A binder for this site on the inorganic triphosphatase YgiF, a Burkholderiaceae protein with CYTH and CHAD domains, had to reconcile two kinds of chemistry. The site's helices present aliphatic and aromatic side chains, which favor burial away from water, beside lysines and arginines, which need solvent or a polar partner.

The target sequence was: MADESINQSEEVLDALKGPIASFATETLRRRHKKLLKRGHGLAELDDETRHRARIAAKKLRYATEFFASLFERRAVKHYISALSDLKDDLGWRNDVVVASRLLRSLGETKPEAAAGAGFARGFLASRAADDRHPMKALWKTFSRLSVPQH

The starting design, an 80-residue minibinder, was: DLDELIRELGKRFDRLVALVRGNDPGAFAEARRQYREAQRLVEEFLDDDEDDDDDRELVAELLAFFEALFEAAEELEEAQ

Predicted starting complex, target first:
Amino acid sequence: MADESINQSEEVLDALKGPIASFATETLRRRHKKLLKRGHGLAELDDETRHRARIAAKKLRYATEFFASLFERRAVKHYISALSDLKDDLGWRNDVVVASRLLRSLGETKPEAAAGAGFARGFLASRAADDRHPMKALWKTFSRLSVPQH
Amino acid sequence: DLDELIRELGKRFDRLVALVRGNDPGAFAEARRQYREAQRLVEEFLDDDEDDDDDRELVAELLAFFEALFEAAEELEEAQ
């Protein structure tokens, strides 16, 4: 009885190893491809498309973290670092859009605040345009990566 | 918080995989506890009405992976 139970356990475990590794790899590969598609032409994306790219980057980062122990540790760390940098840049740019909308609404509802709101919107636009770490460089860095191996 | 949930789910998934590979005495009872805790954490997360539909889809997909592993462990137990 114990020998039979051990044999069945080993056979079931062996059958599971392929599906677990295959599922993790396909999940990351599928989400990696989706991010590449959504981020194509990143500097010229409208706000909604850029938001969708940020979501794809977020989901890919989290899936990679979930499966991290199945892959080579250094490759995972490098991949997540590139994703986090990209996601943070996309998030910051979305925050600029939201803040600009709120400032425009403020200037429209309070005429005495219109000049200040306009100045603040101009400042935000200037900062976004004067980016020292251009979005293209972050995208290029990520685009050269493959999903983690092992 | 999604960051914290994902980190916690990943740790429990690693433990479940190790238990299944190790075949130690009491491995099934510990595997059951890991799955039940993962399910509880996900259910608490999904009860938040402010969650993004994409976040919910991701978390549900990860929990389904836990289910598959636990069902495999349960089959091993039943074979005894």
């Amino acid at each position: 009885m114990a020998d039979e139970s051990i044999n069945q356990s080993e056979e079931v475990l062996d059958a599971l190893k392929g599906p677990i590794a295959s599922f993790a790899t396909e999940t990351l590969r599928r989400r990696h491809k989706k991010l590449l598609k959504r981020g194509h032409g990143l500097a010229e994306l409208d706000d909604e498309t850029r938001h969708r790219a940020r979501i794809a980057a977020k989901k890919l980062r989290y899936a990679t973290e979930f499966f991290a122990s199945l892959f080579e540790r250094r490759a995972v760390k490098h991949y997540i670092s590139a994703l986090s940098d990209l996601k943070d840049d996309l998030g910051w740019r979305n925050d600029v859009v939201v803040a600009s909308r709120l400032l425009r609404s403020l200037g429209e509802t309070k005429p005495e605040a219109a000049a200040g709101a306009g100045f603040a919107r101009g400042f935000l636009a200037s900062r976004a345009a004067d980016d020292r770490h251009p979005m293209k460089a972050l995208w290029k860095t990520f685009s050269r990566l493959s999903v983690p191996q092992h | 918080d999604l960051d914290e949930l994902i980190r916690e789910l990943g740790k429990r998934f690693d433990r479940l995989v190790a238990l299944v590979r190790g075949n130690d005495p009491g491995a099934f009872a510990e595997a059951r506890r890991q799955y039940r805790e993962a399910q509880r954490l996900v259910e608490e997360f999904l009860d938040d009405d402010e969650d993004d539909d994409d976040d919910r889809e991701l978390v549900a997909e990860l929990l389904a992976f836990f289910e598959a592993l636990f069902e495999a462990a349960e089959e091993l137990e039943e074979a005894q």

Nothing here was measured; all structures and outcomes were computed predictions.

The binder met the target through its first and third helices. Each variant was made from the incumbent, the best design up to that point, and compared with it. Replacements always refer to binder positions.

The first variant changed F to Y at position 13, E to R at 61 and L to M at 62. Binder F13 (helix 1) and L62 (helix 3) had rested on the target's F66, while E61 (helix 3) formed salt bridges with its R30 and R31. After these replacements, the binder was predicted to hold on far more loosely than the incumbent. No reliable pose emerged. Facing two arginines with another may have caused repulsion, although this was not tested alone.

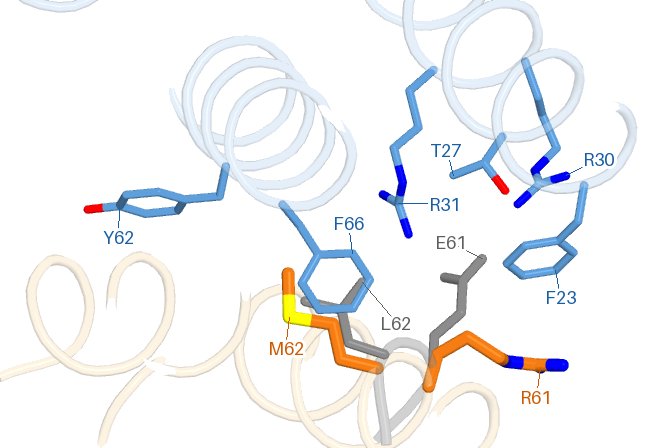
E to R at 61 and L to M at 62, laid onto the earlier pose near target R30, R31 and F66, with old side chains gray, new ones orange and target residues blue. In every panel, a dashed line is a polar contact in that particular model; some don't hold up in repeat predictions, and the text doesn't count them.

The second variant altered helix 3: L to D at position 58, F to M at 65 and L to Q at 76. These residues had lain, respectively, against target K59 and Y62, target I20, F23 and F67, and target V12. It was predicted to be a far worse binder, and its placement was uncertain. Making two leucine sites polar probably sacrificed hydrophobic burial.

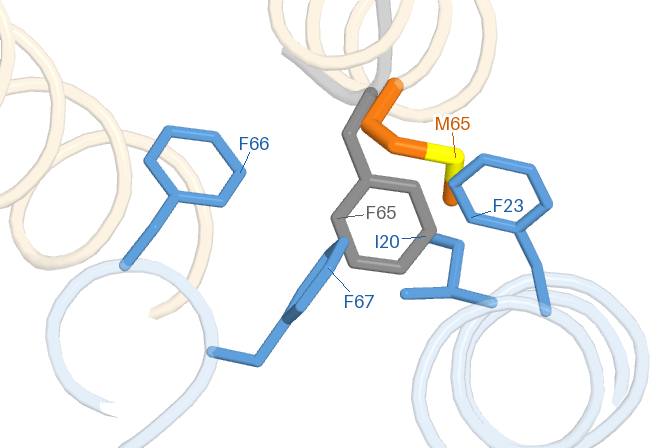
F to M at 65, with target I20, F23, F66 and F67.

Next came I to M at position 6, L to A at 9, D to E at 55 and L to I at 58. Binder I6 and L58 had touched the target's Y62, L9 its F66, and D55 its K58. With these present, the hold was expected to loosen greatly. No dependable complex was obtained, but the short alanine may have left F66 poorly covered.

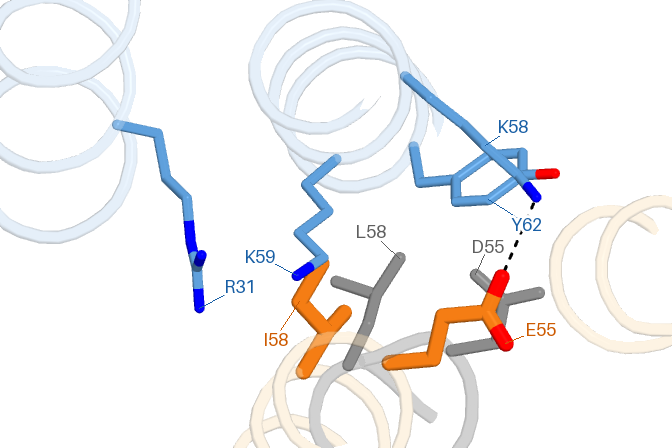
L to I at 58 and D to E at 55, with target R31, K58, K59 and Y62.

The fourth variant changed F to I at position 13, L to V at 58 and F to Y at 65, all nonpolar residues that had met the target's aromatic rings. Afterwards, the modelled binder held on more loosely than the incumbent. In a shifted pose, I13 kept target F66, V58 kept Y62 but lost K59, and Y65 gave up I20 while gaining T27 and F66. Valine was possibly too short to fill its site.

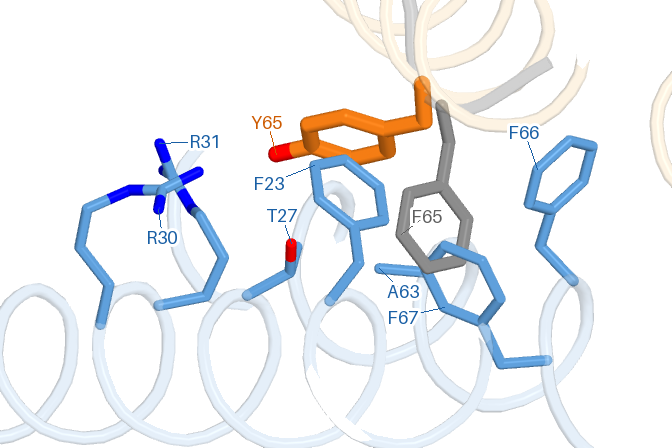
F to Y at 65, with the old binder laid onto the new pose, near target F23, T27, F66 and F67.

The fifth altered helix 1: L to Q at position 2, D to V at 3 and V to I at 20. Binder L2 and D3 had contacted the target's Y62, D3 also pairing with its R61, and V20 had touched its L13. The prediction was for a much worse binder, without a settled pose. Valine can supply neither the salt bridge nor the side-chain hydrogen bond that D3 had made, which may have contributed.

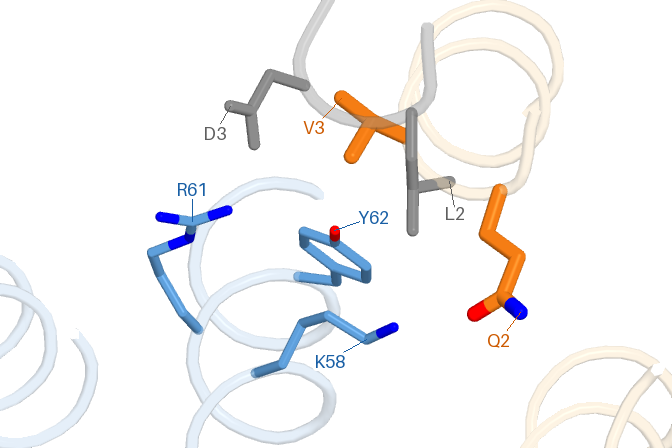
D to V at 3 and L to Q at 2, with target K58, R61 and Y62.

The sixth combined G to F at position 10, F to W at 65 and L to D at 76. Binder G10 had only grazed target F66, F65 had sat among target I20, F23 and F67, and L76 had met target V12. With these changes, the predicted hold slackened sharply. The binder could not be placed reliably; added bulk and a charge at a nonpolar contact were both plausible causes.

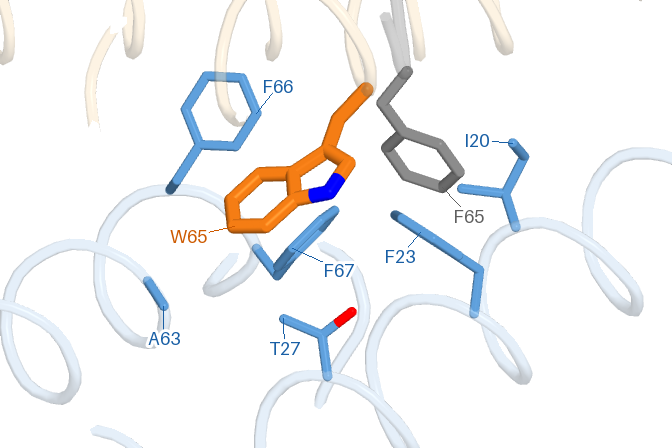
F to W at 65, with target I20, F23, F66 and F67.

The seventh changed D to I at position 55, F to H at 65 and L to Q at 69. Binder D55 had paired with the target's K58, and F65 and L69 had shared its I20. The binder was then computed to hold on less tightly than the incumbent. Its I55 merely lay against K58, H65 kept F23 and F67 but lost I20, and Q69 stayed on I20. A lost ion pair and more polar packing surfaces probably both counted.

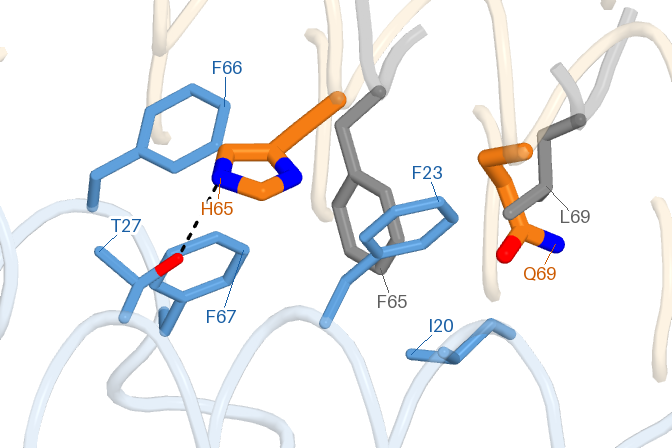
F to H at 65 and L to Q at 69, with target I20, F23 and F67.

The eighth introduced L to F at position 2, V to W at 20 and F to L at 66, where the old residues had touched target Y62, L13 and F66, respectively. It was a far worse binder in the prediction, with no trustworthy pose. All three sites stayed hydrophobic, suggesting a problem of shape.

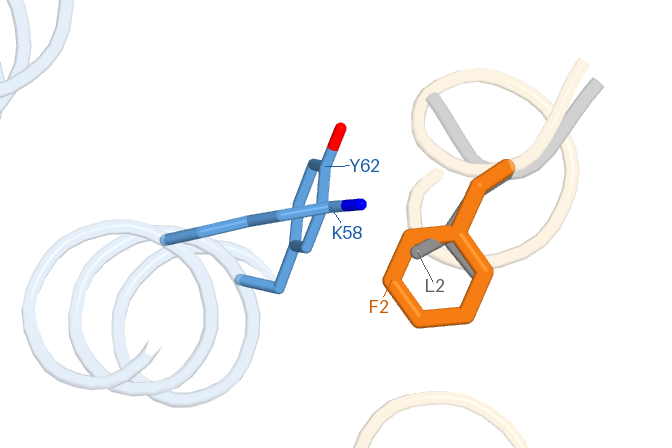
L to F at 2, laid onto the earlier pose near target K58 and Y62.

The ninth changed D to E at position 55, E to A at 57, L to M at 76 and A to R at 79. The acids had paired with target K58 and K59, L76 had touched target V12, and A79 had no lasting partner. With these in place, the hold was expected to loosen. The pose was unresolved, so blaming the lost charge at 57 would be conjecture.

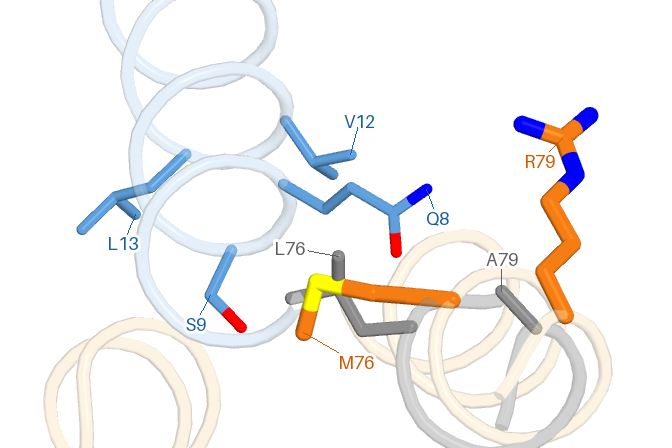
L to M at 76 and A to R at 79, with target Q8, S9, V12 and L13.

The tenth changed N to L at loop position 23, E to D at 57 and E to M at 61. Binder N23 had brushed the target's S9, E57 had paired with its K59, and E61 with its R30 and R31. After this, the predicted grip was far looser than the incumbent's. No firm pose resulted. Shortening one acid and removing another may have left the basic patch undercompensated.

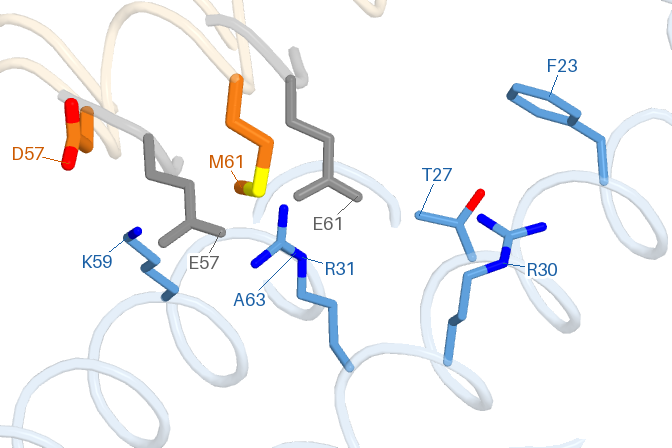
E to M at 61 and E to D at 57, with target R30, R31 and K59.

The eleventh combined L to P at position 9, F to L at 13, N to D at 23 and A to E at 72. Binder L9 and F13 had covered target F66, N23 had skimmed target S9, and A72 had touched target L16. It was modelled as a much poorer binder, with no credible placement. Proline, lacking a backbone amide hydrogen, could have disrupted helix 1, and glutamate would ill suit a leucine neighbor.

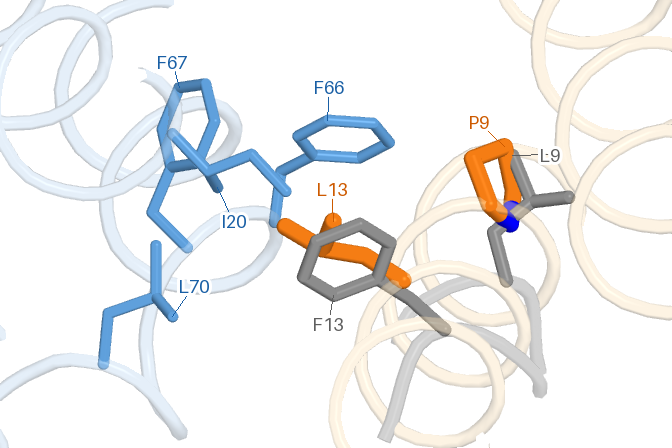
F to L at 13 and L to P at 9, with target I20, F66, F67 and L70.

The twelfth changed I to M at position 6, V to I at 20 and E to R at 61, previously in contact with target Y62, L13 and the R30–R31 pair, respectively. With these present, the computed hold weakened. The binder shifted: M6 moved to target F66, I20 kept L13 and added a backbone hydrogen bond to S9, and R61 lay on F23. Salt bridges formed elsewhere apparently did not repay the losses, which included those of E61.

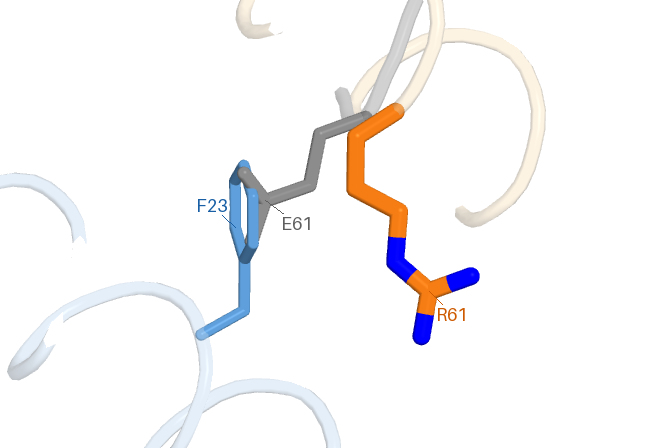
E to R at 61, with the old binder laid onto the new pose, beside target F23.

The thirteenth changed L to N at position 2, D to T at 3, I to S at 6 and F to W at 65. The first three had surrounded the target's Y62, and F65 had met its I20, F23 and F67. The binder was then predicted to hold on far more loosely, and its pose was indeterminate. Small polar side chains probably covered the tyrosine poorly.

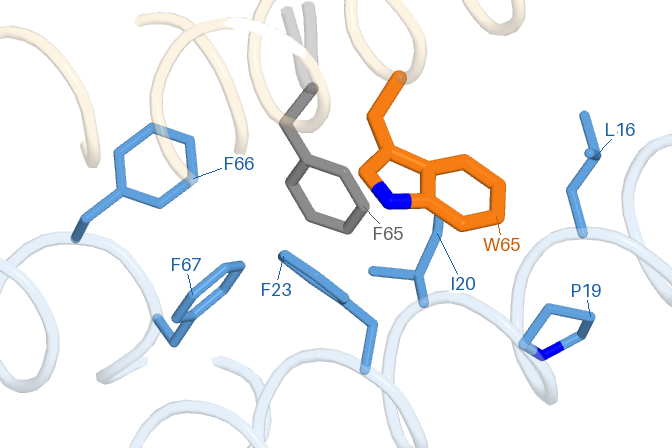
F to W at 65, with target I20, F23, F66 and F67.

The fourteenth combined E to R at position 44 (helix 2), L to F at 58, F to V at 65 and A to K at 68. Binder L58 had touched target K59 and Y62, and F65 target I20, F23 and F67; the others had no steady partner. This variant was predicted to be a far better binder and became the incumbent, carrying all four replacements forward. In a shifted pose, F58 reached target R31, K59, Y62 and A63, V65 fitted against F23, A24 and F67, and K68 lay on F23. Binder R44 remained unengaged, while D3 gained a salt bridge to target K58 and D54 one to target R31. A larger side chain at 58 and a smaller one at 65 may have seated helix 3 better, but no replacement was isolated.

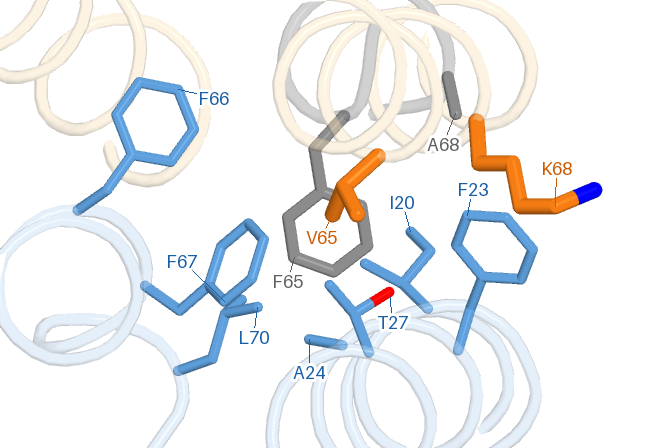
F to V at 65 and A to K at 68, with target I20, F23, A24 and F67.

The fifteenth changed D to N at position 3, N to D at 23 and E to R at 61. In the new incumbent, D3 engaged target K58 and Y62, N23 grazed target Q8, and E61 contacted target T27, R30 and R31. With these replacements, the hold was expected to loosen greatly. No reliable pose was found, consistent with the loss of two acids that had faced basic residues.

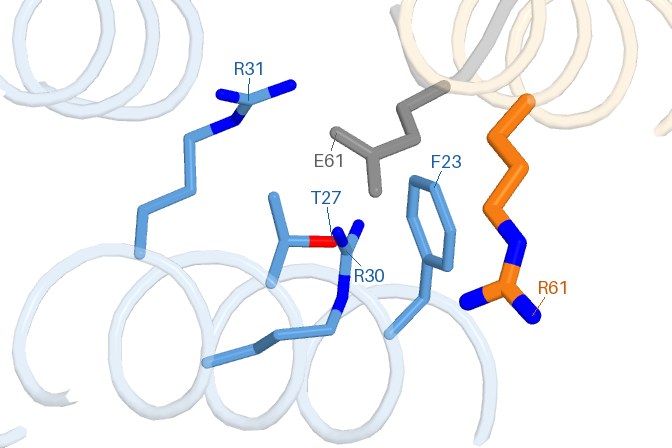
E to R at 61, with target F23, T27, R30 and R31.

The sixteenth changed R to D at position 21, V to A at 42 and A to L at 72. Binder R21 had touched the target's L16 and hydrogen-bonded to its S69 backbone, V42 had no steady contact, and A72 scarcely reached its A15 and I20. Afterwards, the binder was predicted to hold on more tightly than the incumbent, and all three replacements were kept. Binder D21 formed a salt bridge with target K17, L72 packed against target L16 and I20, and A42 stayed uninvolved. Binder K68 also gained target I20, and L76 moved from target V12 to L13. The new ion pair and fuller packing probably contributed, in unknown proportions.

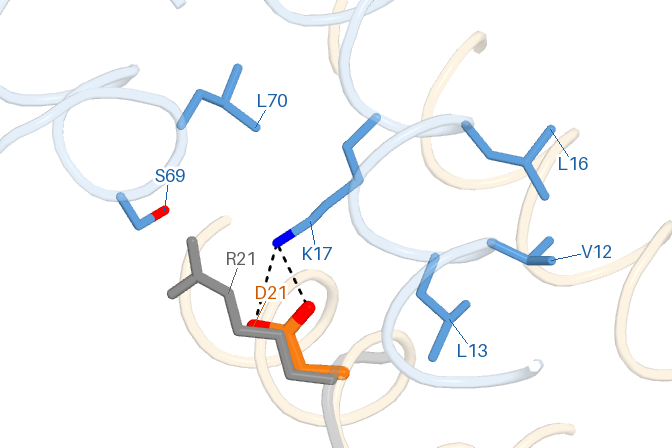
R to D at 21, with target L16, K17 and S69.

This variant was the best overall, predicted to bind far better than the start and with a confidently modelled interface.

Its sequence was: DLDELIRELGKRFDRLVALVDGNDPGAFAEARRQYREAQRLAERFLDDDEDDDDDREFVAELLAVFEKLFELAEELEEAQ

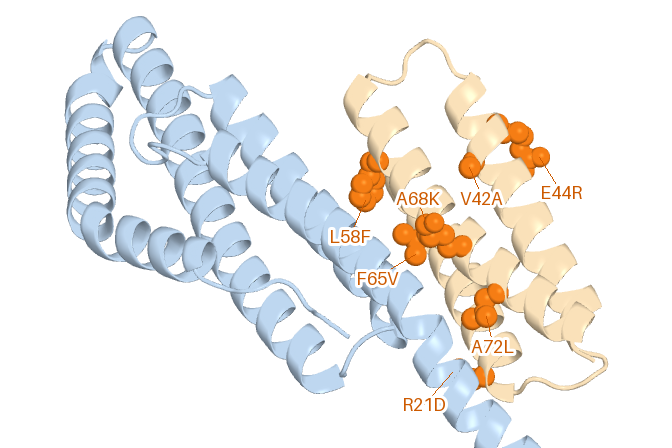
The final complex, with the target pale blue, the binder pale orange and side chains differing from the start as orange spheres.

The predictions favored a hydrophobic face bordered by acids, although replacements were always grouped and individual preferences remained inferences. On helix 1, binder I6 covered the target's Y62, and L9 and F13 its F66. On helix 3, the favored arrangement had an aromatic ring at 58, leucine at 62, a compact valine at 65, lysine at 68 against target I20 and F23, and leucines at 69, 72 and 76 along target I20, L16 and L13. Acids at binder positions 3, 21, 54, 55, 57 and 61 answered the target's K17, R30, R31, K34, K58 and K59. The predictions disfavored variants that removed or reversed these charges, especially at 3 and 61, put tryptophan at 65 or proline in helix 1, or exchanged hydrophobic contact residues for small polar or acidic ones.